Biochemist: The target is the Ner winged helix-turn-helix DNA-binding domain-containing protein: MMQPDWHSADIIAALKKRGTSLSAVSRKSGLASSTLANALIRHWPKGERLIAEALGIAPEQIWPSRYLRPS

The starting antibody Fv, numbered sequentially along each chain, is: VH: QVQLLQSGAELVRPGSSVKISCKASGYTFTDNDMHWVKQRPGQGLEWIGQIDPGDGDTHYNGNFRDKATLTADKSSSTAYMHLSSLTSEDSAVYFCARAGGLDGELDYWGQGTLVTVSA VL: DIQMTQSPASLSVSVGETVTITCRASENIDFFLIWYQQKQGKSPQLLVYAADNLADGVPSRFSGSGSGTQYSLKINSLQSEDFGSYYCQHGLSYPWTFGAGTKLEIK

This is the structural model for those sequences.
Amino acid sequence: MMQPDWHSADIIAALKKRGTSLSAVSRKSGLASSTLANALIRHWPKGERLIAEALGIAPEQIWPSRYLRPS
Amino acid sequence: QVQLLQSGAELVRPGSSVKISCKASGYTFTDNDMHWVKQRPGQGLEWIGQIDPGDGDTHYNGNFRDKATLTADKSSSTAYMHLSSLTSEDSAVYFCARAGGLDGELDYWGQGTLVTVSA
Amino acid sequence: DIQMTQSPASLSVSVGETVTITCRASENIDFFLIWYQQKQGKSPQLLVYAADNLADGVPSRFSGSGSGTQYSLKINSLQSEDFGSYYCQHGLSYPWTFGAGTKLEIK
């Protein structure tokens, strides 16, 4: 099934439902508090993996458009 | 027209302390972290620390943890840096600078405050 | 701490020339590299963020590039107002650190 990328609000809400936040995941990963938010606005594989791990799903499920192969 | 206006130059003696102010205008003060940066004459820039003006949360460069204390007053849109136990090594220009986004960039800087520590 | 090694320390060039300033990080900073310009007696001004994004109002003769540990700032067709000092900074993790600076002087 072709899915659009998750809206950033949905990502933030999903983290909150798991008792965490984007800034908390960022700090736990050794990054500055605001750094991980960059994954919401641009393709950054490391940050995408960190968010996806916190959500328990693959990064391709959150950002399908960032992991498409060129035709 | 974001502006950061810092307090004036300070000439102080060793062992004393100084408090530098940074008054913000042109944006919502609590929306952005405020950073402080030291520049000694003829030397580069050194990050001192940051404060979230919304809740007062701070992070310091370890080199400044016993030297600098950052505070913010939401009602006056003013950030402060207190420098204690001053020595000649603290003679520098000190800048406040606003975090502009999520990449660590400092997009607006104050004009700088010269602190001179002289016996 | 991530250390930023900036080169050259100084550069003497003529108006109209093209210059490249480099910045090396001691470990991978992905794209979290920022460039500032500081004119004599003034505060730093943001030029480039996220390695290759020009800040608002910065002329197109400036460009940033790089990834990983190696980054560059390029100035094409240097103008008289471009002389001053240039600093890189990383924004990945605490503490934020700056390069030692490059002083760009008129020949």
């Amino acid at each position: 099934m072709m899915q659009p990328d998750w809206h950033s609000a949905d990502i933030i809400a999903a983290l909150k439902k798991r008792g965490t936040s984007l800034s908390a995941v960022s700090r736990k990963s050794g990054l500055a508090s605001s750094t991980l938010a960059n994954a919401l606005i641009r393709h950054w594989p490391k940050g995408e993996r960190l968010i996806a791990e916190a959500l328990g799903i693959a990064p391709e499920q959150i950002w399908p458009s960032r992991y498409l192969r060129p035709s | 027209q974001v502006q950061l206006l810092q307090s004036g130059a300070e000439l102080v003696r060793p062992g004393s302390s100084v408090k530098i102010s940074c008054k913000a205008s042109g944006y919502t003060f609590t929306d952005n972290d405020m950073h402080w940066v030291k520049q000694r004459p003829g030397q580069g820039l050194e990050w001192i620390g940051q404060i979230d003006p919304g809740d007062g949360d701070t992070h310091y460069n370890g080199n400044f943890r016993d030297k600098a204390t950052l505070t913010a007053d939401k009602s006056s849109s003013t950030a402060y840096m207190h420098l204690s136990s001053l020595t000649s090594e603290d003679s520098a220009v000190y800048f406040c600078a606003r975090a502009g986004g999520l990449d660590g960039e400092l997009d607006y800087w104050g004009q700088g405050t010269l602190v001179t520590v002289s016996a | 701490d991530i250390q930023m090694t900036q080169s050259p320390a100084s550069l003497s060039v003529s108006v109209g020339e093209t210059v490249t300033i480099t910045c090396r990080a001691s470990e991978n900073i992905d794209f979290f590299l920022i460039w500032y310009q500081q004119k004599q007696g003034k505060s730093p001004q943001l030029l480039v963020y996220a390695a290759d994004n020009l800040a608002d109002g910065v002329p197109s003769r400036f460009s940033g590039s790089g990834s990983g540990t190696q980054y560059s700032l390029k100035i094409n067709s240097l103008q008289s107002e471009d002389f001053g000092s240039y600093y890189c900074q990383h924004g990945l993790s605490y503490p934020w650190t700056f390069g030692a600076g490059t002083k760009l002087e008129i020949k």

Structural biologist: Every structure and outcome here is computed, so the verdicts reflect predictions and not measured affinities.

Biochemist: With H: and L: marking antibody chains and target residues unprefixed, would L:p.Phe32Leu be expected to raise or lower binding?

Structural biologist: Lower it, most likely. In CDR-L1, L:Phe32 packs against the target's Thr35, Asn38 and Trp44. With leucine, no reliable pose emerges, suggesting that this patch needs the broad, flat ring.

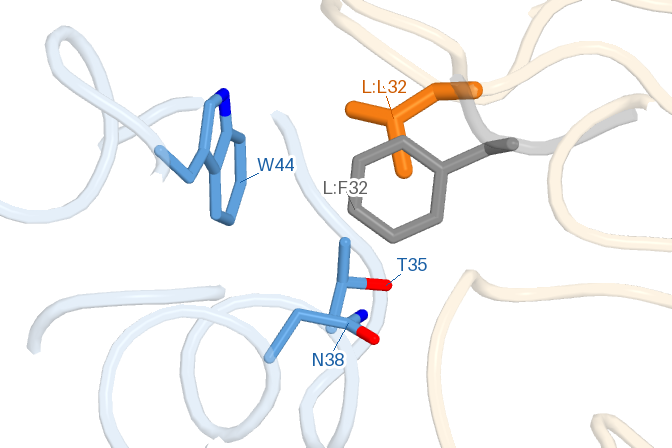
L:p.Phe32Leu beside Thr35, Asn38 and Trp44, with the old side chain gray, the new one orange and target residues blue. In every panel, a dashed line is a polar contact in that particular model; the text counts only contacts that most of the models share.

Biochemist: Do H:p.Leu102Phe and L:p.Phe32Val make a better binder?

Structural biologist: No, a far worse one by prediction. H:Leu102, in CDR-H3, rests against Ala37 and hydrogen-bonds through its backbone to Asn38. The variant cannot be placed confidently. Losing the L:Phe32 ring again may contribute, but the effects are inseparable.

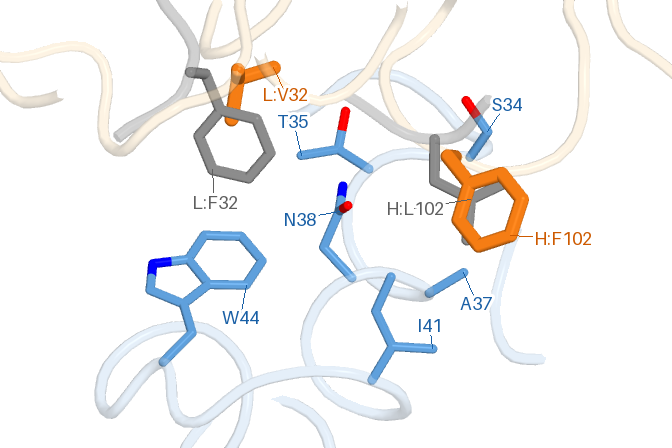
H:p.Leu102Phe and L:p.Phe32Val among Thr35, Ala37, Asn38 and Trp44.

Biochemist: What is your verdict on H:p.Leu102Val with L:p.Asp30Glu?

Structural biologist: Unfavourable; predicted binding goes down. Valine shortens the side chain facing Ala37, while glutamate lengthens the CDR-L1 residue that hydrogen-bonds to Trp44. Either could spoil the fit, and the pose is too uncertain to tell.

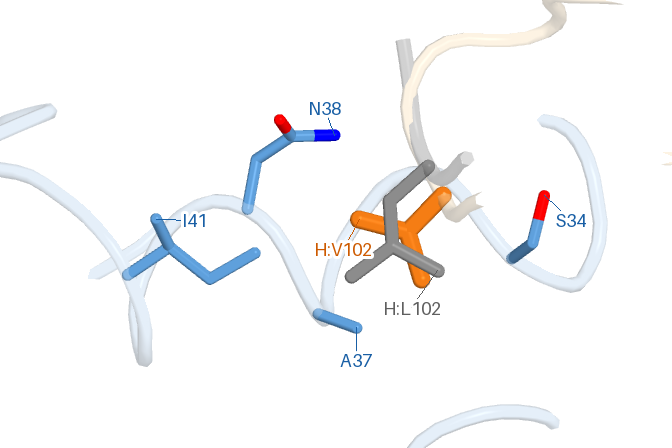
H:p.Leu102Val near Ser34, Ala37, Asn38 and Ile41.

Biochemist: True or false: L:p.Phe32Tyr with L:p.Tyr94Met weakens binding.

Structural biologist: True, it is predicted to become much weaker, with no dependable pose. Tyrosine adds a hydroxyl to the ring beside Trp44, and methionine replaces the CDR-L3 ring lying against Ala32. Either could be responsible.

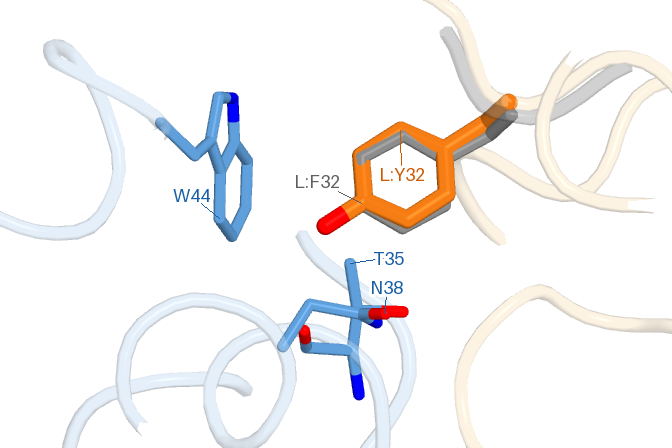
L:p.Phe32Tyr laid onto the earlier design's pose, beside Thr35, Asn38 and Trp44.

Biochemist: Should H:p.Asp57Glu with L:p.Tyr94Gly raise or lower binding?

Structural biologist: Lower it sharply, most likely. H:Asp57, in CDR-H2, has no stable contact in the baseline, whereas glycine removes the side chain covering Ala32 and may loosen CDR-L3. I suspect the glycine, though no trustworthy pose confirms that.

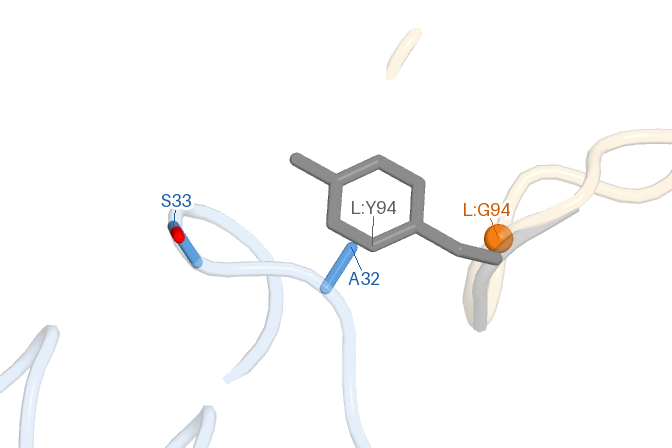
L:p.Tyr94Gly laid onto the earlier design's pose, near Ala32 and Ser33.

Biochemist: Do H:p.His59Asp and H:p.Leu102Ile improve the binder?

Structural biologist: Yes, in the prediction they do. H:His59 in CDR-H2 makes no lasting contact, but aspartate forms a salt bridge with Arg27. Isoleucine keeps the backbone bond to Asn38 and extends packing from Ala37 to Ser34, Asn38 and Ile41, so its branched shape seems to suit this helix. The L:Gly91 backbone also gains a bond to Thr35. Both mutations plausibly help, and they enter the baseline.

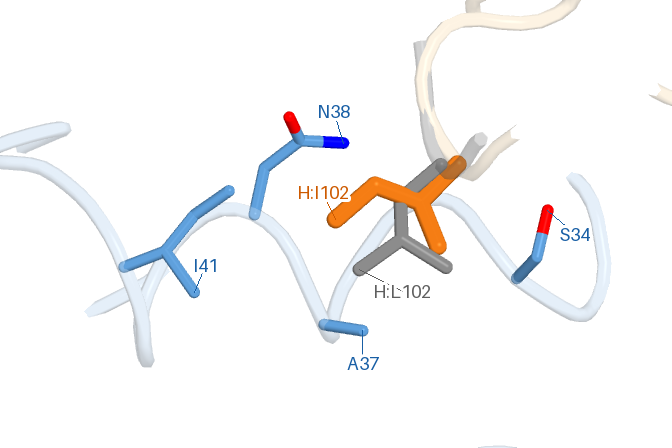
H:p.Leu102Ile beside Ser34, Ala37, Asn38 and Ile41.

Biochemist: How would you judge L:p.Asp30Gly with L:p.Tyr94Ala?

Structural biologist: Very unfavourable; computed binding plunges. In this baseline, L:Asp30 bonds to and packs against Trp44, while L:Tyr94 covers Ala32 and bonds to Ser33. Trimming both probably removes two supports, and the pose becomes uncertain.

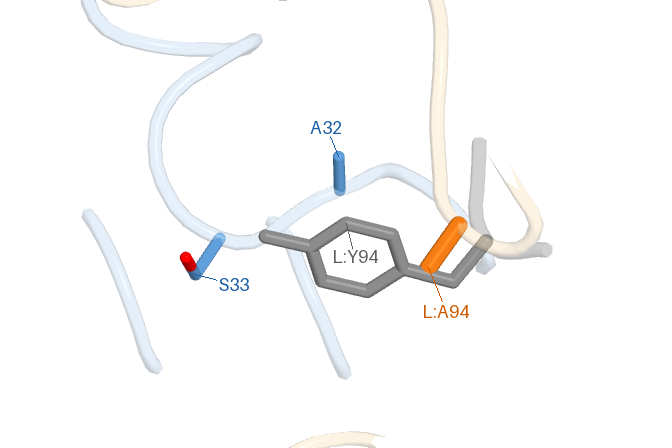
L:p.Tyr94Ala laid onto the earlier design's pose, near Ala32 and Ser33.

Biochemist: True or false: L:p.Asp30Glu with L:p.Phe31Asn weakens binding.

Structural biologist: False; predicted binding barely shifts. Glutamate keeps the Trp44 hydrogen bond and trades packing there for a salt bridge to Lys46. Next along CDR-L1, asparagine gives up the phenylalanine's packing on Asn38, Arg42 and Trp44. Gains and losses may cancel, and the baseline stays.

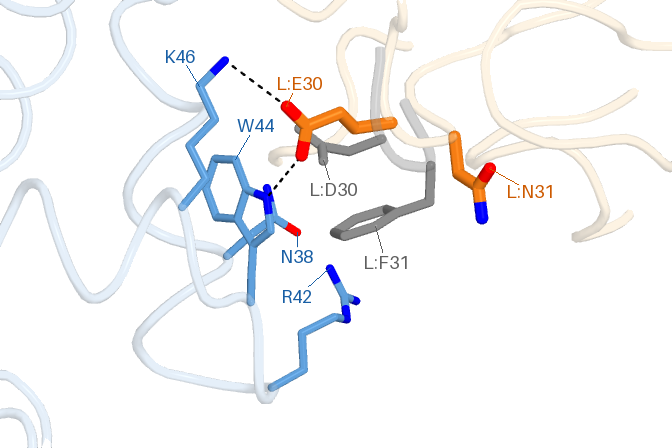
L:p.Asp30Glu and L:p.Phe31Asn near Asn38, Arg42, Trp44 and Lys46.

Biochemist: Would you expect H:p.Asp103Ser with L:p.Phe31Glu to raise or lower binding?

Structural biologist: Raise it, most likely, and both are carried forward. The contacts explain this poorly. CDR-H3 loses its salt bridge to Arg42, with serine only grazing Asn38, and glutamate exchanges the ring's packing for a light touch on Arg42. The L:Asp30 backbone does gain a bond to Arg42, so perhaps that arginine is better met from CDR-L1.

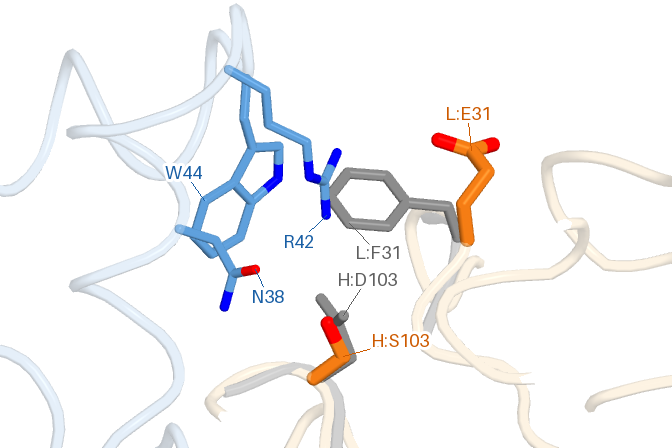
L:p.Phe31Glu and H:p.Asp103Ser around Asn38, Arg42 and Trp44.

Biochemist: Is the binder better with H:p.Ser103His and L:p.Phe32Gln?

Structural biologist: No, it is modelled as worse. Histidine gains a hydrogen bond to Asn38, but glutamine merely brushes Asn38 and Arg42, abandoning the packing on Thr35 and Trp44. The new bond apparently cannot repay the lost ring.

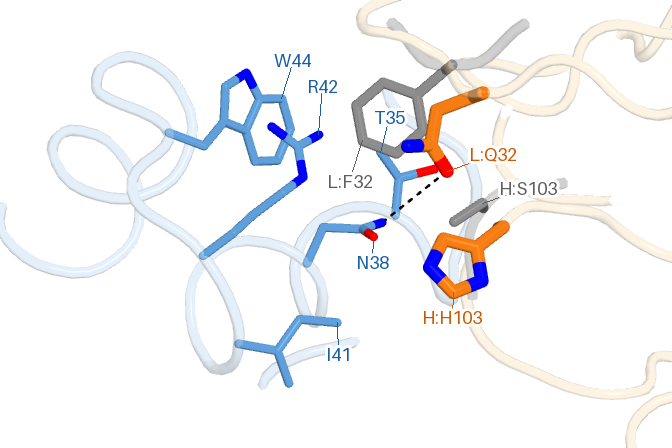
L:p.Phe32Gln and H:p.Ser103His near Thr35, Asn38, Arg42 and Trp44.

Biochemist: And your verdict on L:p.Glu31Gln with L:p.Leu92Tyr?

Structural biologist: Neutral; predicted binding is flat. Glutamine loses the faint Arg42 contact. In CDR-L3, tyrosine preserves leucine's packing on the target's Leu31 and its backbone bonds to Ala32 and Thr35, while swapping Trp44 packing for a hydrogen bond to Lys46. L:Tyr94 also picks up packing on Ser33. It looks like an even trade, and neither mutation is kept.

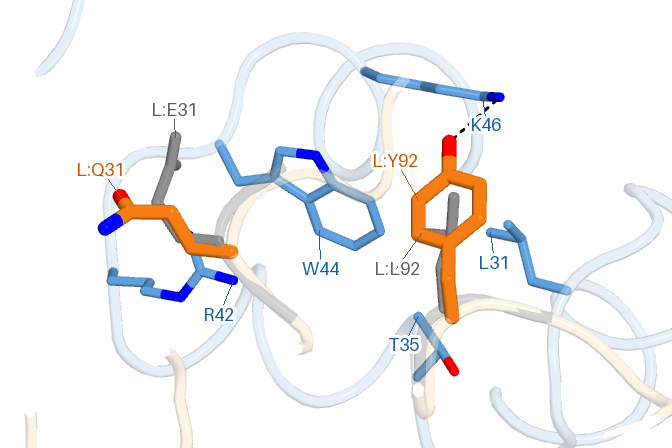
L:p.Leu92Tyr and L:p.Glu31Gln near Leu31, Arg42, Trp44 and Lys46.

Biochemist: True or false: L:p.Asp30Gln with L:p.Leu92Thr weakens binding.

Structural biologist: True, the model makes it far weaker and finds no convincing pose. Glutamine removes a negative charge near Arg42 and Lys46, and threonine offers less hydrophobic surface to Leu31 and Trp44. Either loss could matter.

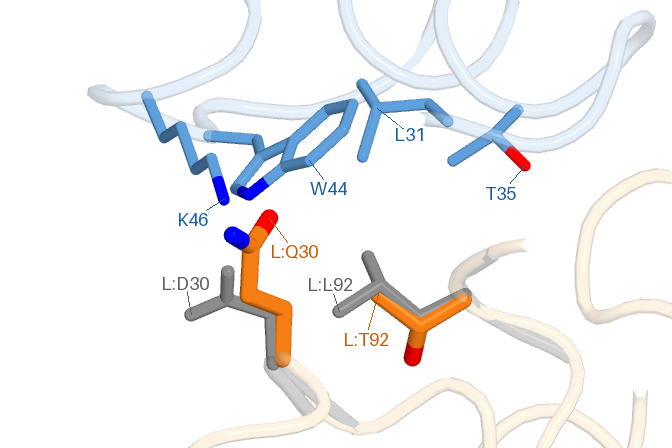
L:p.Leu92Thr and L:p.Asp30Gln laid onto the earlier design's pose, near Leu31, Thr35, Trp44 and Lys46.

Biochemist: Should L:p.Ser93Trp raise or lower binding?

Structural biologist: Raise it greatly, most likely. This CDR-L3 serine only skims Gly30, Leu31 and Ala32, whereas tryptophan packs against Ser29, Leu31 and Leu50, probably burying a hydrophobic patch that serine leaves open. Elsewhere, H:Asp52 gains a salt bridge to Arg27, the H:Gly101 backbone bonds to Ser34, and L:Asp30 packs against Lys46. Backbone bonds from L:Gly91 and L:Leu92 to Thr35, and from L:Leu92 to Ala32, disappear. As the only mutation, tryptophan earns the credit and joins the baseline.

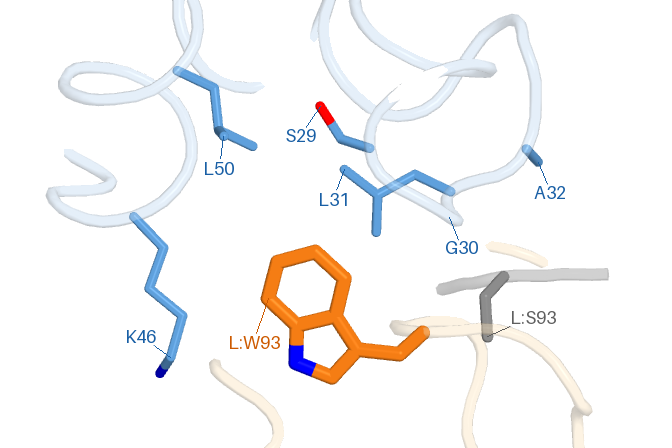
L:p.Ser93Trp beside Ser29, Gly30, Leu31, Ala32 and Leu50.

Biochemist: Do H:p.Asp33Asn and L:p.Gly91Pro make a better binder?

Structural biologist: No, a much poorer one by prediction. In CDR-H1, the hydrogen bond from H:Asp33 to Ser33 fades to a slight touch. Proline loses glycine's marginal Thr35 contact and may distort CDR-L3. The H:Gly101 bond to Ser34 also goes, as does packing by L:Asp30 on Lys46 and L:Trp96 on Ala32, suggesting a wider disturbance.

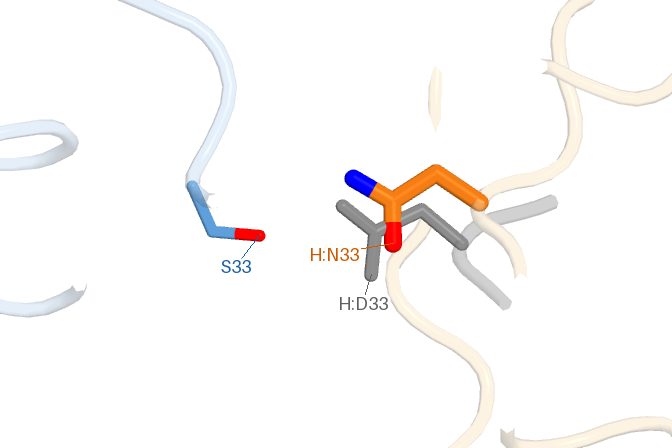
H:p.Asp33Asn beside the target's Ser33.

Biochemist: What verdict do L:p.Asp30Glu and L:p.Trp93Gln get?

Structural biologist: Strongly unfavourable; expected binding falls steeply. Glutamate keeps the Trp44 hydrogen bond and the baseline's Lys46 salt bridge, but loses packing on both and the backbone bond to Arg42. Glutamine reaches only Leu31. The L:Leu92 backbone bonds return, while those from H:Gly101 to Ser34 and L:Tyr94 to Gly30 vanish, along with the H:Asp52 salt bridge. Much of the tryptophan's effect is reversed, so its removal is the likelier cause.

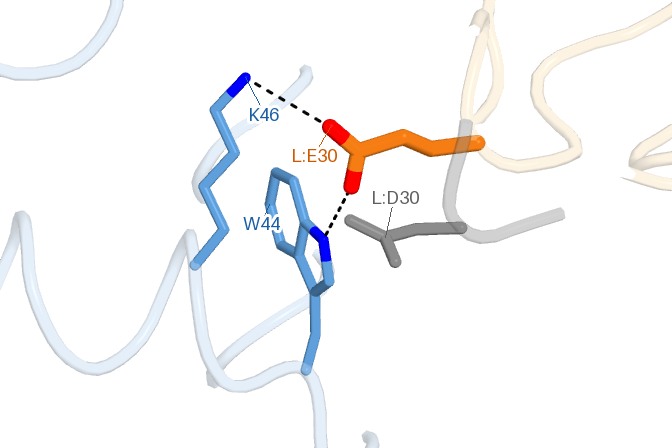
L:p.Asp30Glu near Trp44 and Lys46.

Biochemist: True or false: H:p.Asp55Glu with L:p.Asn28Leu weakens binding.

Structural biologist: False; computed binding hardly moves. Neither acid at H:55 in CDR-H2 engages the target, and either residue at L:28 in CDR-L1 just grazes Lys46. L:Leu92 regains packing on Trp44, but both mutated sites seem peripheral, and the baseline stands.

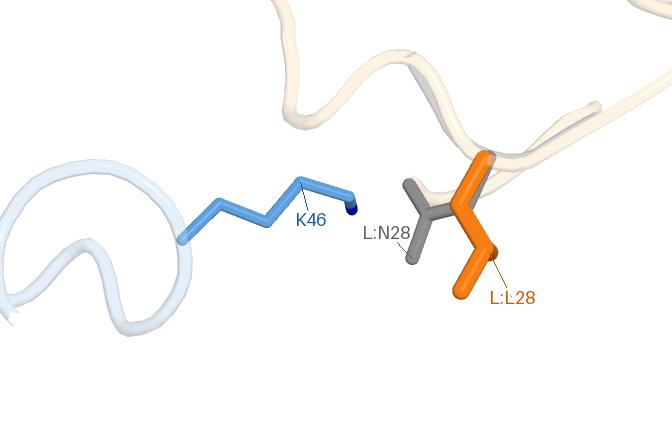
L:p.Asn28Leu near Lys46.

Biochemist: Which design comes out best, and what does this target want?

Structural biologist: The best carries H:p.His59Asp, H:p.Leu102Ile, H:p.Asp103Ser, L:p.Phe31Glu and L:p.Ser93Trp. It has a confidently modelled interface and is predicted to bind far better than the start: VH: QVQLLQSGAELVRPGSSVKISCKASGYTFTDNDMHWVKQRPGQGLEWIGQIDPGDGDTDYNGNFRDKATLTADKSSSTAYMHLSSLTSEDSAVYFCARAGGISGELDYWGQGTLVTVSA VL: DIQMTQSPASLSVSVGETVTITCRASENIDEFLIWYQQKQGKSPQLLVYAADNLADGVPSRFSGSGSGTQYSLKINSLQSEDFGSYYCQHGLWYPWTFGAGTKLEIK

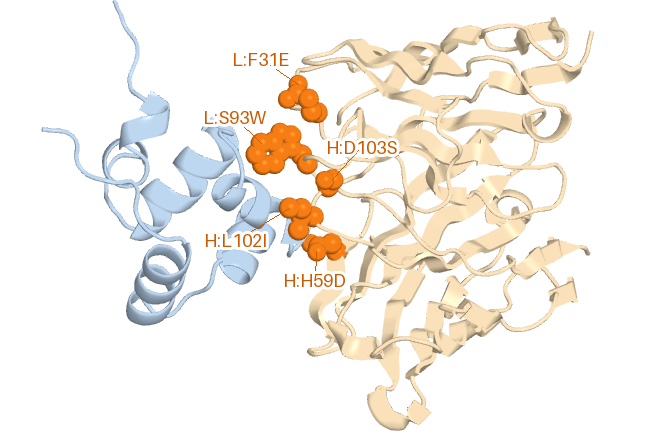
The final complex, with the target pale blue, the binder pale orange and side chains that differ from the start as orange spheres.

Structural biologist: The predictions favour a hydrophobic centre: tryptophan at L:93 over Leu31 and Leu50, phenylalanine at L:32 against Thr35, Asn38 and Trp44, and isoleucine at H:102 along the helix from Ser34 to Ile41. Leucine or tyrosine at L:92 and tyrosine at L:94 cover the loop around Leu31 and Ala32.

Around that centre, they favour acids facing the target's basic residues. In the final model, L:Asp30 pairs with Lys46 and bonds to Trp44, L:Glu31 pairs with Arg42, and H:Asp52 and H:Asp57, rather than H:Asp59, pair with Arg27. H:Asp33 adds a hydrogen bond to Ser33.

They argue against replacing L:Phe32 or shrinking L:Trp93. More tentatively, since these mutations come only in pairs, avoid losing the L:Tyr94 ring, neutralising L:Asp30 or H:Asp33, or putting threonine at L:92 or proline at L:91.